# Mutating a minibinder against a bacterial chaperone domain protein

The target is a bacterial ubiquinol-cytochrome c chaperone domain-containing protein.

Target sequence: MSILRRLFPERDQRAPYRPLYDAIVAEARQPAWYLEGGAPDTVDGRFDMVALVLALVLIRLEAEGVPGRLPSTLLTELFVDDMDGQLRQIGVGDVVVGKHVGRMMSALGGRISAYRAALADGGPLADALGRNLWRGAPPADTGPAEARVRALYAALAAMPADALYAGGMPRL

Starting minibinder: SEEKKDILFYLAGRFIFYVYQQDEELHKEITKEYNESETPEEIIALIRKFSEKSPELKELGERILKRYEEA

The predicted pose of the binder on its target:
Amino acid sequence: MSILRRLFPERDQRAPYRPLYDAIVAEARQPAWYLEGGAPDTVDGRFDMVALVLALVLIRLEAEGVPGRLPSTLLTELFVDDMDGQLRQIGVGDVVVGKHVGRMMSALGGRISAYRAALADGGPLADALGRNLWRGAPPADTGPAEARVRALYAALAAMPADALYAGGMPRL
Amino acid sequence: SEEKKDILFYLAGRFIFYVYQQDEELHKEITKEYNESETPEEIIALIRKFSEKSPELKELGERILKRYEEA
């Protein structure tokens, strides 16, 4: 049982958002991010890709204002549950898992802010990806990843929130 | 216990994201202090300090610390 379920045993409000979270993970697993986009095919790189796609969805939900806040919180909790489960599968101890996930959660807000700023006015998206996806080791050609991020960002902006909550992630 | 300590660090991460949702500049401050923290006492102090920044944060911080004490 995950830490979240032990601490918050109330009716699972997160379950309706499972389809959207699964769609976020599915997009983060698309080969294009790794083969053309230069995402590292490592534990950290796969983690950073889920965080990137999640960040784009959370930015989209900001447009909903107050009604988007609870869905954003619940999606983030599903992310925490997923990260807890994945770290346990690779044998990371409970003490190490909590601190590692805590660091990623503390940094998630900074990732969202960086991506939002980079996407406004066509800003320096390669710099945001350099820090948050490539961790200082960008590919020689950053263009494919930038193009895919911008395409997903635009496609999400066009999605009705209700379709998104049902797991209707844009196809690229 | 080690499990109880792990739970506290986990809960602090959630609190930090909630700070982000309310105030991005405050989030920068708490993130720096969190990354410098190593002990449960430091994390408890951090949660209490930032709980005073708004009524919503106070409510969440108190709930987190109560759950930690009961764990």

All structures and binding effects described here are computed predictions, and it would take experiments to confirm them.

## Round 1: Y20H

Y20H, in the binder's first helix, leaves predicted binding essentially unchanged. The tyrosine lies against target G109 and I112 and hydrogen-bonds to target R116. Histidine keeps that packing but bonds instead to target S113 and the backbone of G109, while binder Y34 picks up a contact with target K99. One polar ring seems able to stand in for another here. The starting design remains the running best.

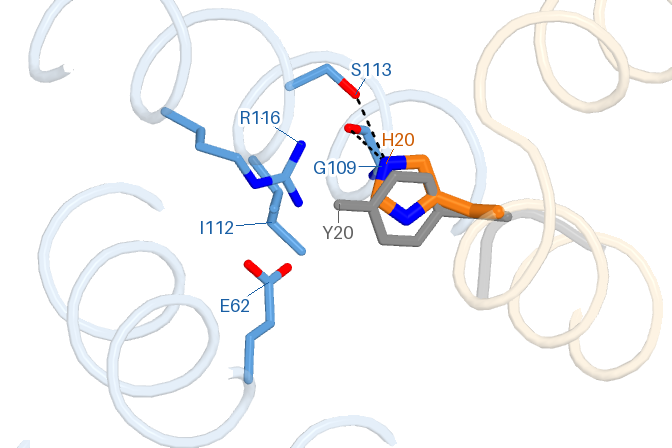
Y20H beside target G109, I112, S113 and R116, with the old side chain in gray, the new one in orange and target residues in blue. Each close-up shows one of several predicted models, with close polar atoms joined by dashes; only those that persist from model to model count as bonds in the text.

## Round 2: R67V

With R67V in binder helix 4, the design ranks about the same. Arginine touches target L7, hydrogen-bonds to its backbone and forms a salt bridge with target E10. Valine offers only nonpolar contact with target I3 and L7, and binder R63 also loses its bridge to target E10. The new packing may offset the polar losses, or those bonds may be worth little. The mutation is not kept.

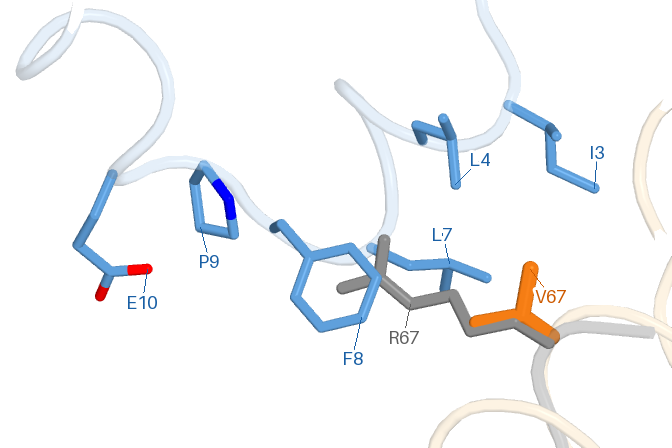
R67V near target I3, L7, F8 and E10.

## Round 3: R67Y

R67Y puts a ring at the same position, and the modelled interaction holds steady. Tyrosine stays against target L7 and replaces the arginine's polar contacts with a hydrogen bond to target R6. Binder D6, R14 and F17 gain contacts too, without lifting the ranking. In the starting design, position 67 appears to accept quite different chemistries, and arginine stays.

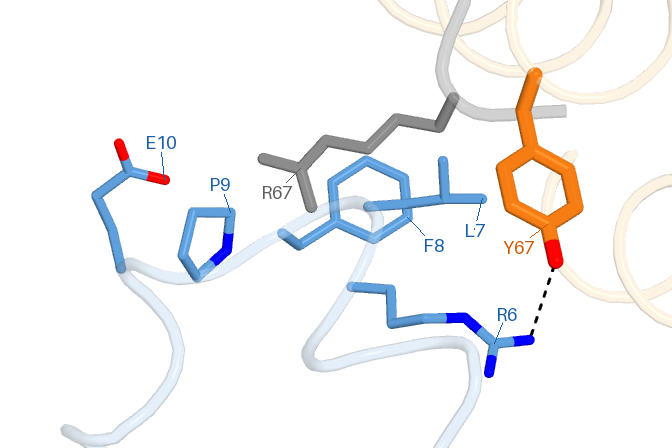
R67Y alongside target R6, L7, F8 and E10.

## Round 4: L26I

Predicted binding is unchanged by L26I in binder helix 2. The leucine has no consistent contact with the target, which fits a neutral swap between similar hydrophobic side chains. The mutant complex cannot be modelled reliably, however, so its contacts are unknown. Leucine is retained.

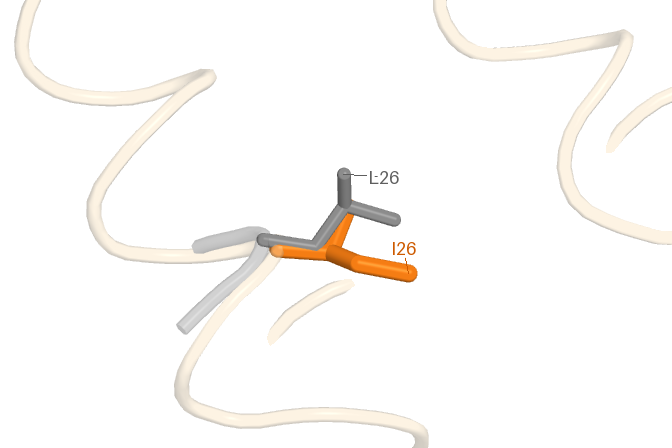
L26I on the binder, with no target residue near enough to be drawn.

## Round 5: G13I

G13I, in the middle of binder helix 1, ranks worse than the running best. Glycine only grazes target G102, M105 and S106, but its lack of a side chain may be what lets the helices sit close together. A bulky, branched isoleucine could wedge them apart, though there is no dependable mutant structure to confirm this. Glycine stays.

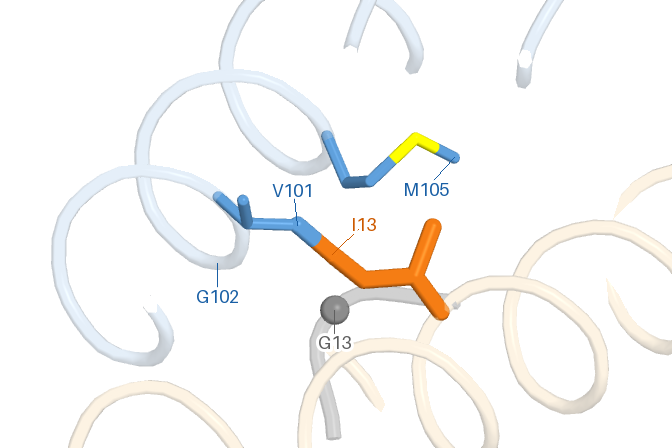
G13I opposite target V101, G102 and M105.

## Round 6: R14G

The modelled interaction gets weaker with R14G, one position along. Arginine rests against target F8 and E77 and forms a salt bridge with the latter. The mutant's placement is uncertain, but glycine can supply neither the charge nor the packing, and its flexibility tends to destabilize helices. Any of these could account for the decline, and the mutation is dropped.

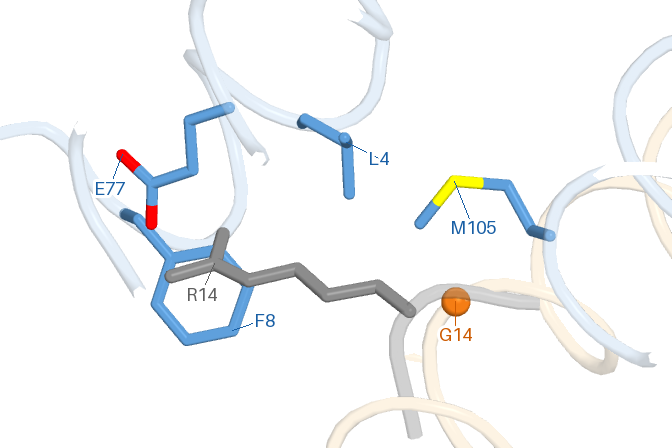
R14G with target L4, F8, E77 and M105.

## Round 7: D6I

D6I, early in binder helix 1, makes no appreciable difference to predicted binding. Aspartate touches target V95 and hydrogen-bonds to the backbone of target G98. Isoleucine gives up that bond and nestles against target I3, D94 and V95.

Elsewhere, binder Y10 gains a hydrogen bond to target D84 and binder T31 packs against target S106, while binder R63 loses its salt bridge. The gains and losses seem to cancel, and the starting design is still the running best.

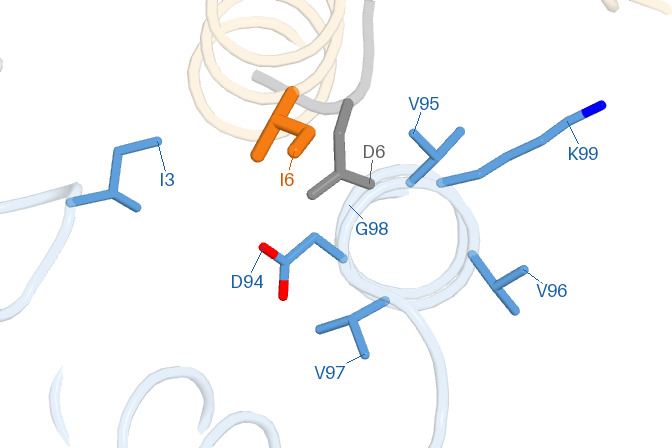
D6I beside target I3 and the stretch from D94 to K99.

## Round 8: E38D

E38D shortens an acidic side chain in a binder loop, and the design ranks level with the running best. Glutamate forms a salt bridge with target K99, which aspartate scarcely reaches. Binder D6 also loses its packing against target V95. The salt bridge apparently contributes little, as is common for charge pairs exposed to water. The mutation is set aside.

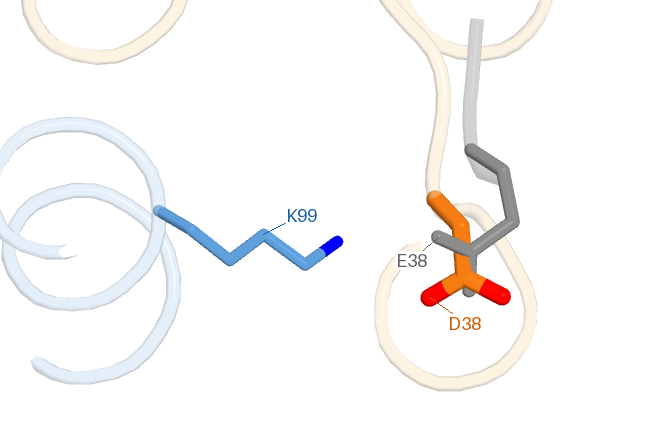
E38D next to target K99.

## Round 9: Y10E

With Y10E in binder helix 1, predicted binding is greatly improved. Tyrosine contacts a hydrophobic group of target residues: I3, L4, V80 and V101. Glutamate lies against target G98 and V101 and comes close to target D84, a like charge that would normally repel it. These local contacts do not explain the gain.

The surroundings offer a possible clue. Binder D6 adds contact with target V96 and a hydrogen bond to the backbone of target K99, and binder F17 reaches target G109. Meanwhile, binder R63 loses its salt bridge to target E10, and binder R67 its bond to the backbone of target L7. Removing the large ring may let helix 1 settle more snugly, at some expense to helix 4. Y10E becomes the running best.

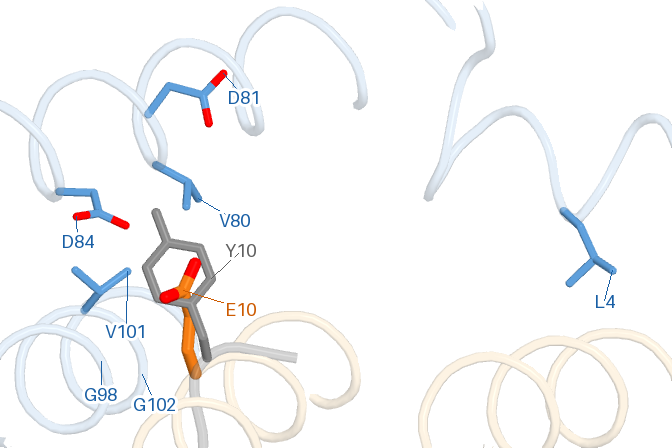
Y10E among target L4, V80, D84, G98 and V101.

## Round 10: D6E

Adding D6E makes the modelled interaction much weaker. In the running best, aspartate fits against target V95, V96 and G98 and hydrogen-bonds to the backbone of G98 and K99. This is where a target loop turns into a helix, a setting in which exposed backbone NH groups often welcome a carboxylate.

Glutamate has the same charge but is a carbon longer, and may overshoot the site. That remains an inference, since the mutant has no trustworthy pose. Isoleucine's neutral result in round 7 comes from a design without Y10E, where aspartate is less closely engaged. Binder D6 is kept.

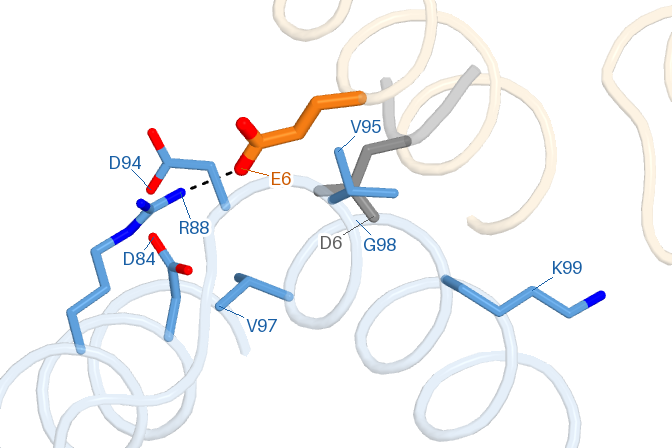
D6E near target V95, V97, G98 and K99.

## Round 11: R67M

R67M ranks worse than Y10E alone. By now the arginine has no persistent contact with the target, whereas methionine reaches target I3, R6 and L7. At the same time, binder R14 loses its salt bridge to target E77. That loss may outweigh the added packing, which would agree with the result for R14G. The running best is unchanged.

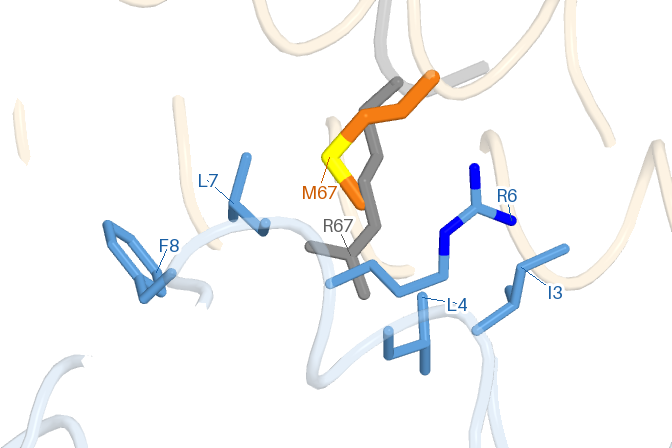
R67M alongside target I3, R6, L7 and F8.

## Round 12: Y18W

Predicted binding is reduced by Y18W in binder helix 1. Tyrosine sits against target T73 and hydrogen-bonds to target E77. Tryptophan, larger and lacking the hydroxyl, gives up these contacts and leans on target R6 instead. This again suggests that polar contacts with target E77 are worth preserving, and tyrosine stays.

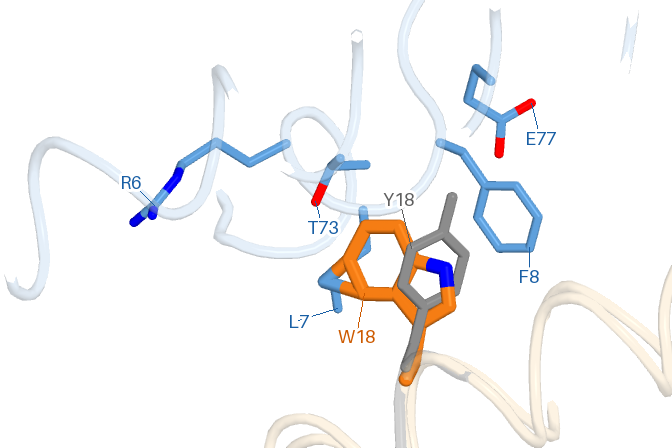
Y18W with target R6, T73 and E77.

## Round 13: F9R

F9R, also in binder helix 1, strengthens the modelled interaction. Both phenylalanine and arginine lie against target K99. Elsewhere, binder L60 gains contact with target F8, and binder H27 loses its hydrogen bond to the backbone of target S106.

The contacts give no clear reason for the improvement. Arginine may suit a partly exposed site, or complement the binder's nearby acidic D6 and E10. The running best is now F9R+Y10E.

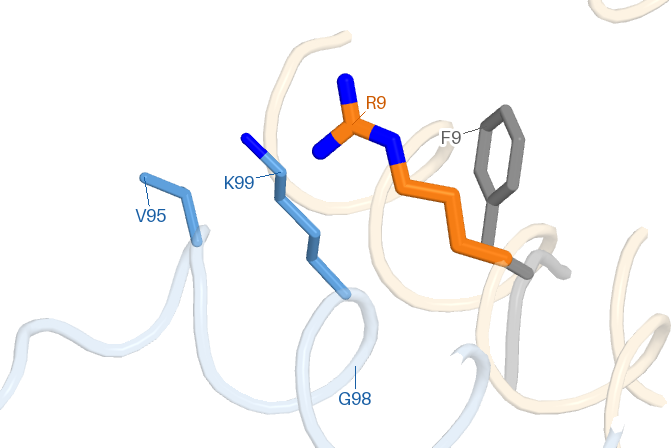
F9R beside target V95, G98 and K99.

## Round 14: H27Y

The design ranks better with H27Y in binder helix 2. Histidine at this stage touches only target G109. Tyrosine spreads across target G109 and G110 and hydrogen-bonds to the backbone of target S106 and G110, while binder R63 gains contact with target L7.

Glycines leave a flat patch on a helix with the backbone accessible, which plausibly suits a broad ring tipped with a hydroxyl. The mutation is carried forward, making F9R+Y10E+H27Y the running best.

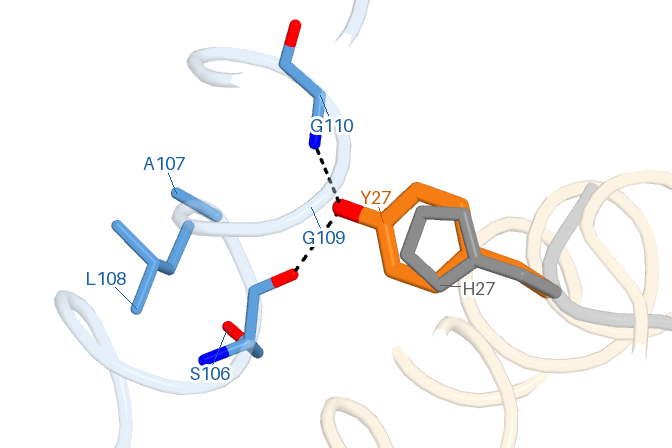
H27Y against the target segment from S106 to G110.

## Round 15: Y20S

Y20S sharply reduces predicted binding. Tyrosine covers target G109 and I112 and bonds to target R116, but serine only brushes G109. Binder E24 also loses its salt bridge to target R116, and binder E3 and R63 lose contact with target V95 and L7, respectively. Binder Y18 gains packing against target T73, evidently too little to compensate. A hydroxyl seems insufficient without the ring's reach and surface, and the mutation is discarded.

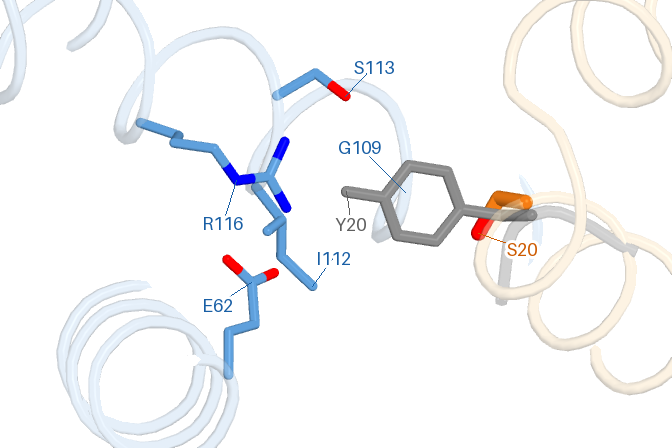
Y20S near target G109, I112, S113 and R116.

## Round 16: Y20V

Y20V places a small hydrophobic residue at the same site and ranks far worse. The mutant cannot be positioned with confidence, so its contacts are unknown. Valine is short, branched and unable to form side-chain hydrogen bonds. With serine also costly and histidine tolerated in the starting design, the site appears to prefer a ring that can both pack and reach a polar partner. Tyrosine stays.

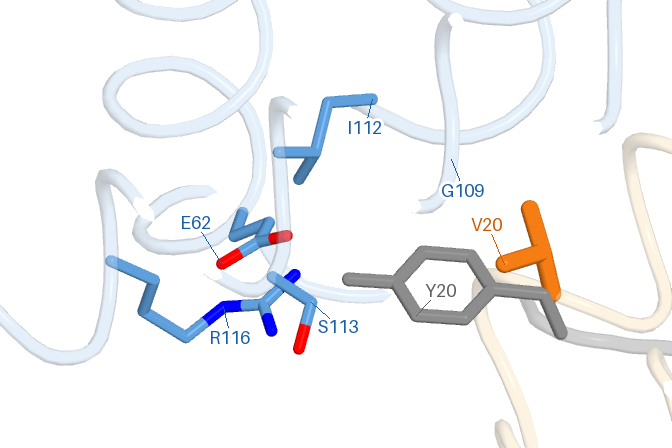
Y20V facing target G109, I112, S113 and R116.

## What this target wants from a binder

The best design overall is F9R+Y10E+H27Y. It ranks far better than the start, and its interface is predicted with confidence.

Final sequence: SEEKKDILRELAGRFIFYVYQQDEELYKEITKEYNESETPEEIIALIRKFSEKSPELKELGERILKRYEEA

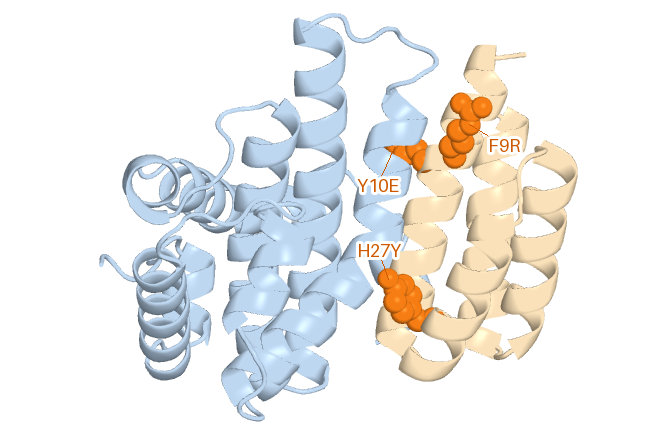
The final complex, with the target in pale blue, the binder in pale orange and the side chains changed by F9R+Y10E+H27Y as orange spheres.

The predictions favor a binder whose first helix lies closely along the target's helical stretch from V97 to R116. At one end, they favor a short aspartate at binder position 6, which bonds to the backbone of target V97, G98 and K99. Nearby, arginine at binder position 9 and glutamate at 10 are preferred to the original aromatics, although the reasons are uncertain.

In the middle, the models favor glycine at binder position 13, with binder R14 and Y18 as polar partners for target E77. Binder F17 supplies hydrophobic contact with target T76, M105, L108 and I112, though no mutation tests it. At the far end, rings that can hydrogen-bond suit binder positions 20 and 27, where tyrosines cover the patch around target G109. Beside them, binder E24, also untested, pairs with target R116.

The predictions argue against lengthening binder D6 to glutamate, adding bulk at position 13, disturbing the contacts with target E77, or replacing the ring at position 20 with a small side chain. The mutations tried at binder positions 26, 38 and 67 bring no predicted gain, even when they add hydrophobic contact. What the models appear to favor most is a close fit along helix 1, with polar groups placed to meet the target's exposed backbone.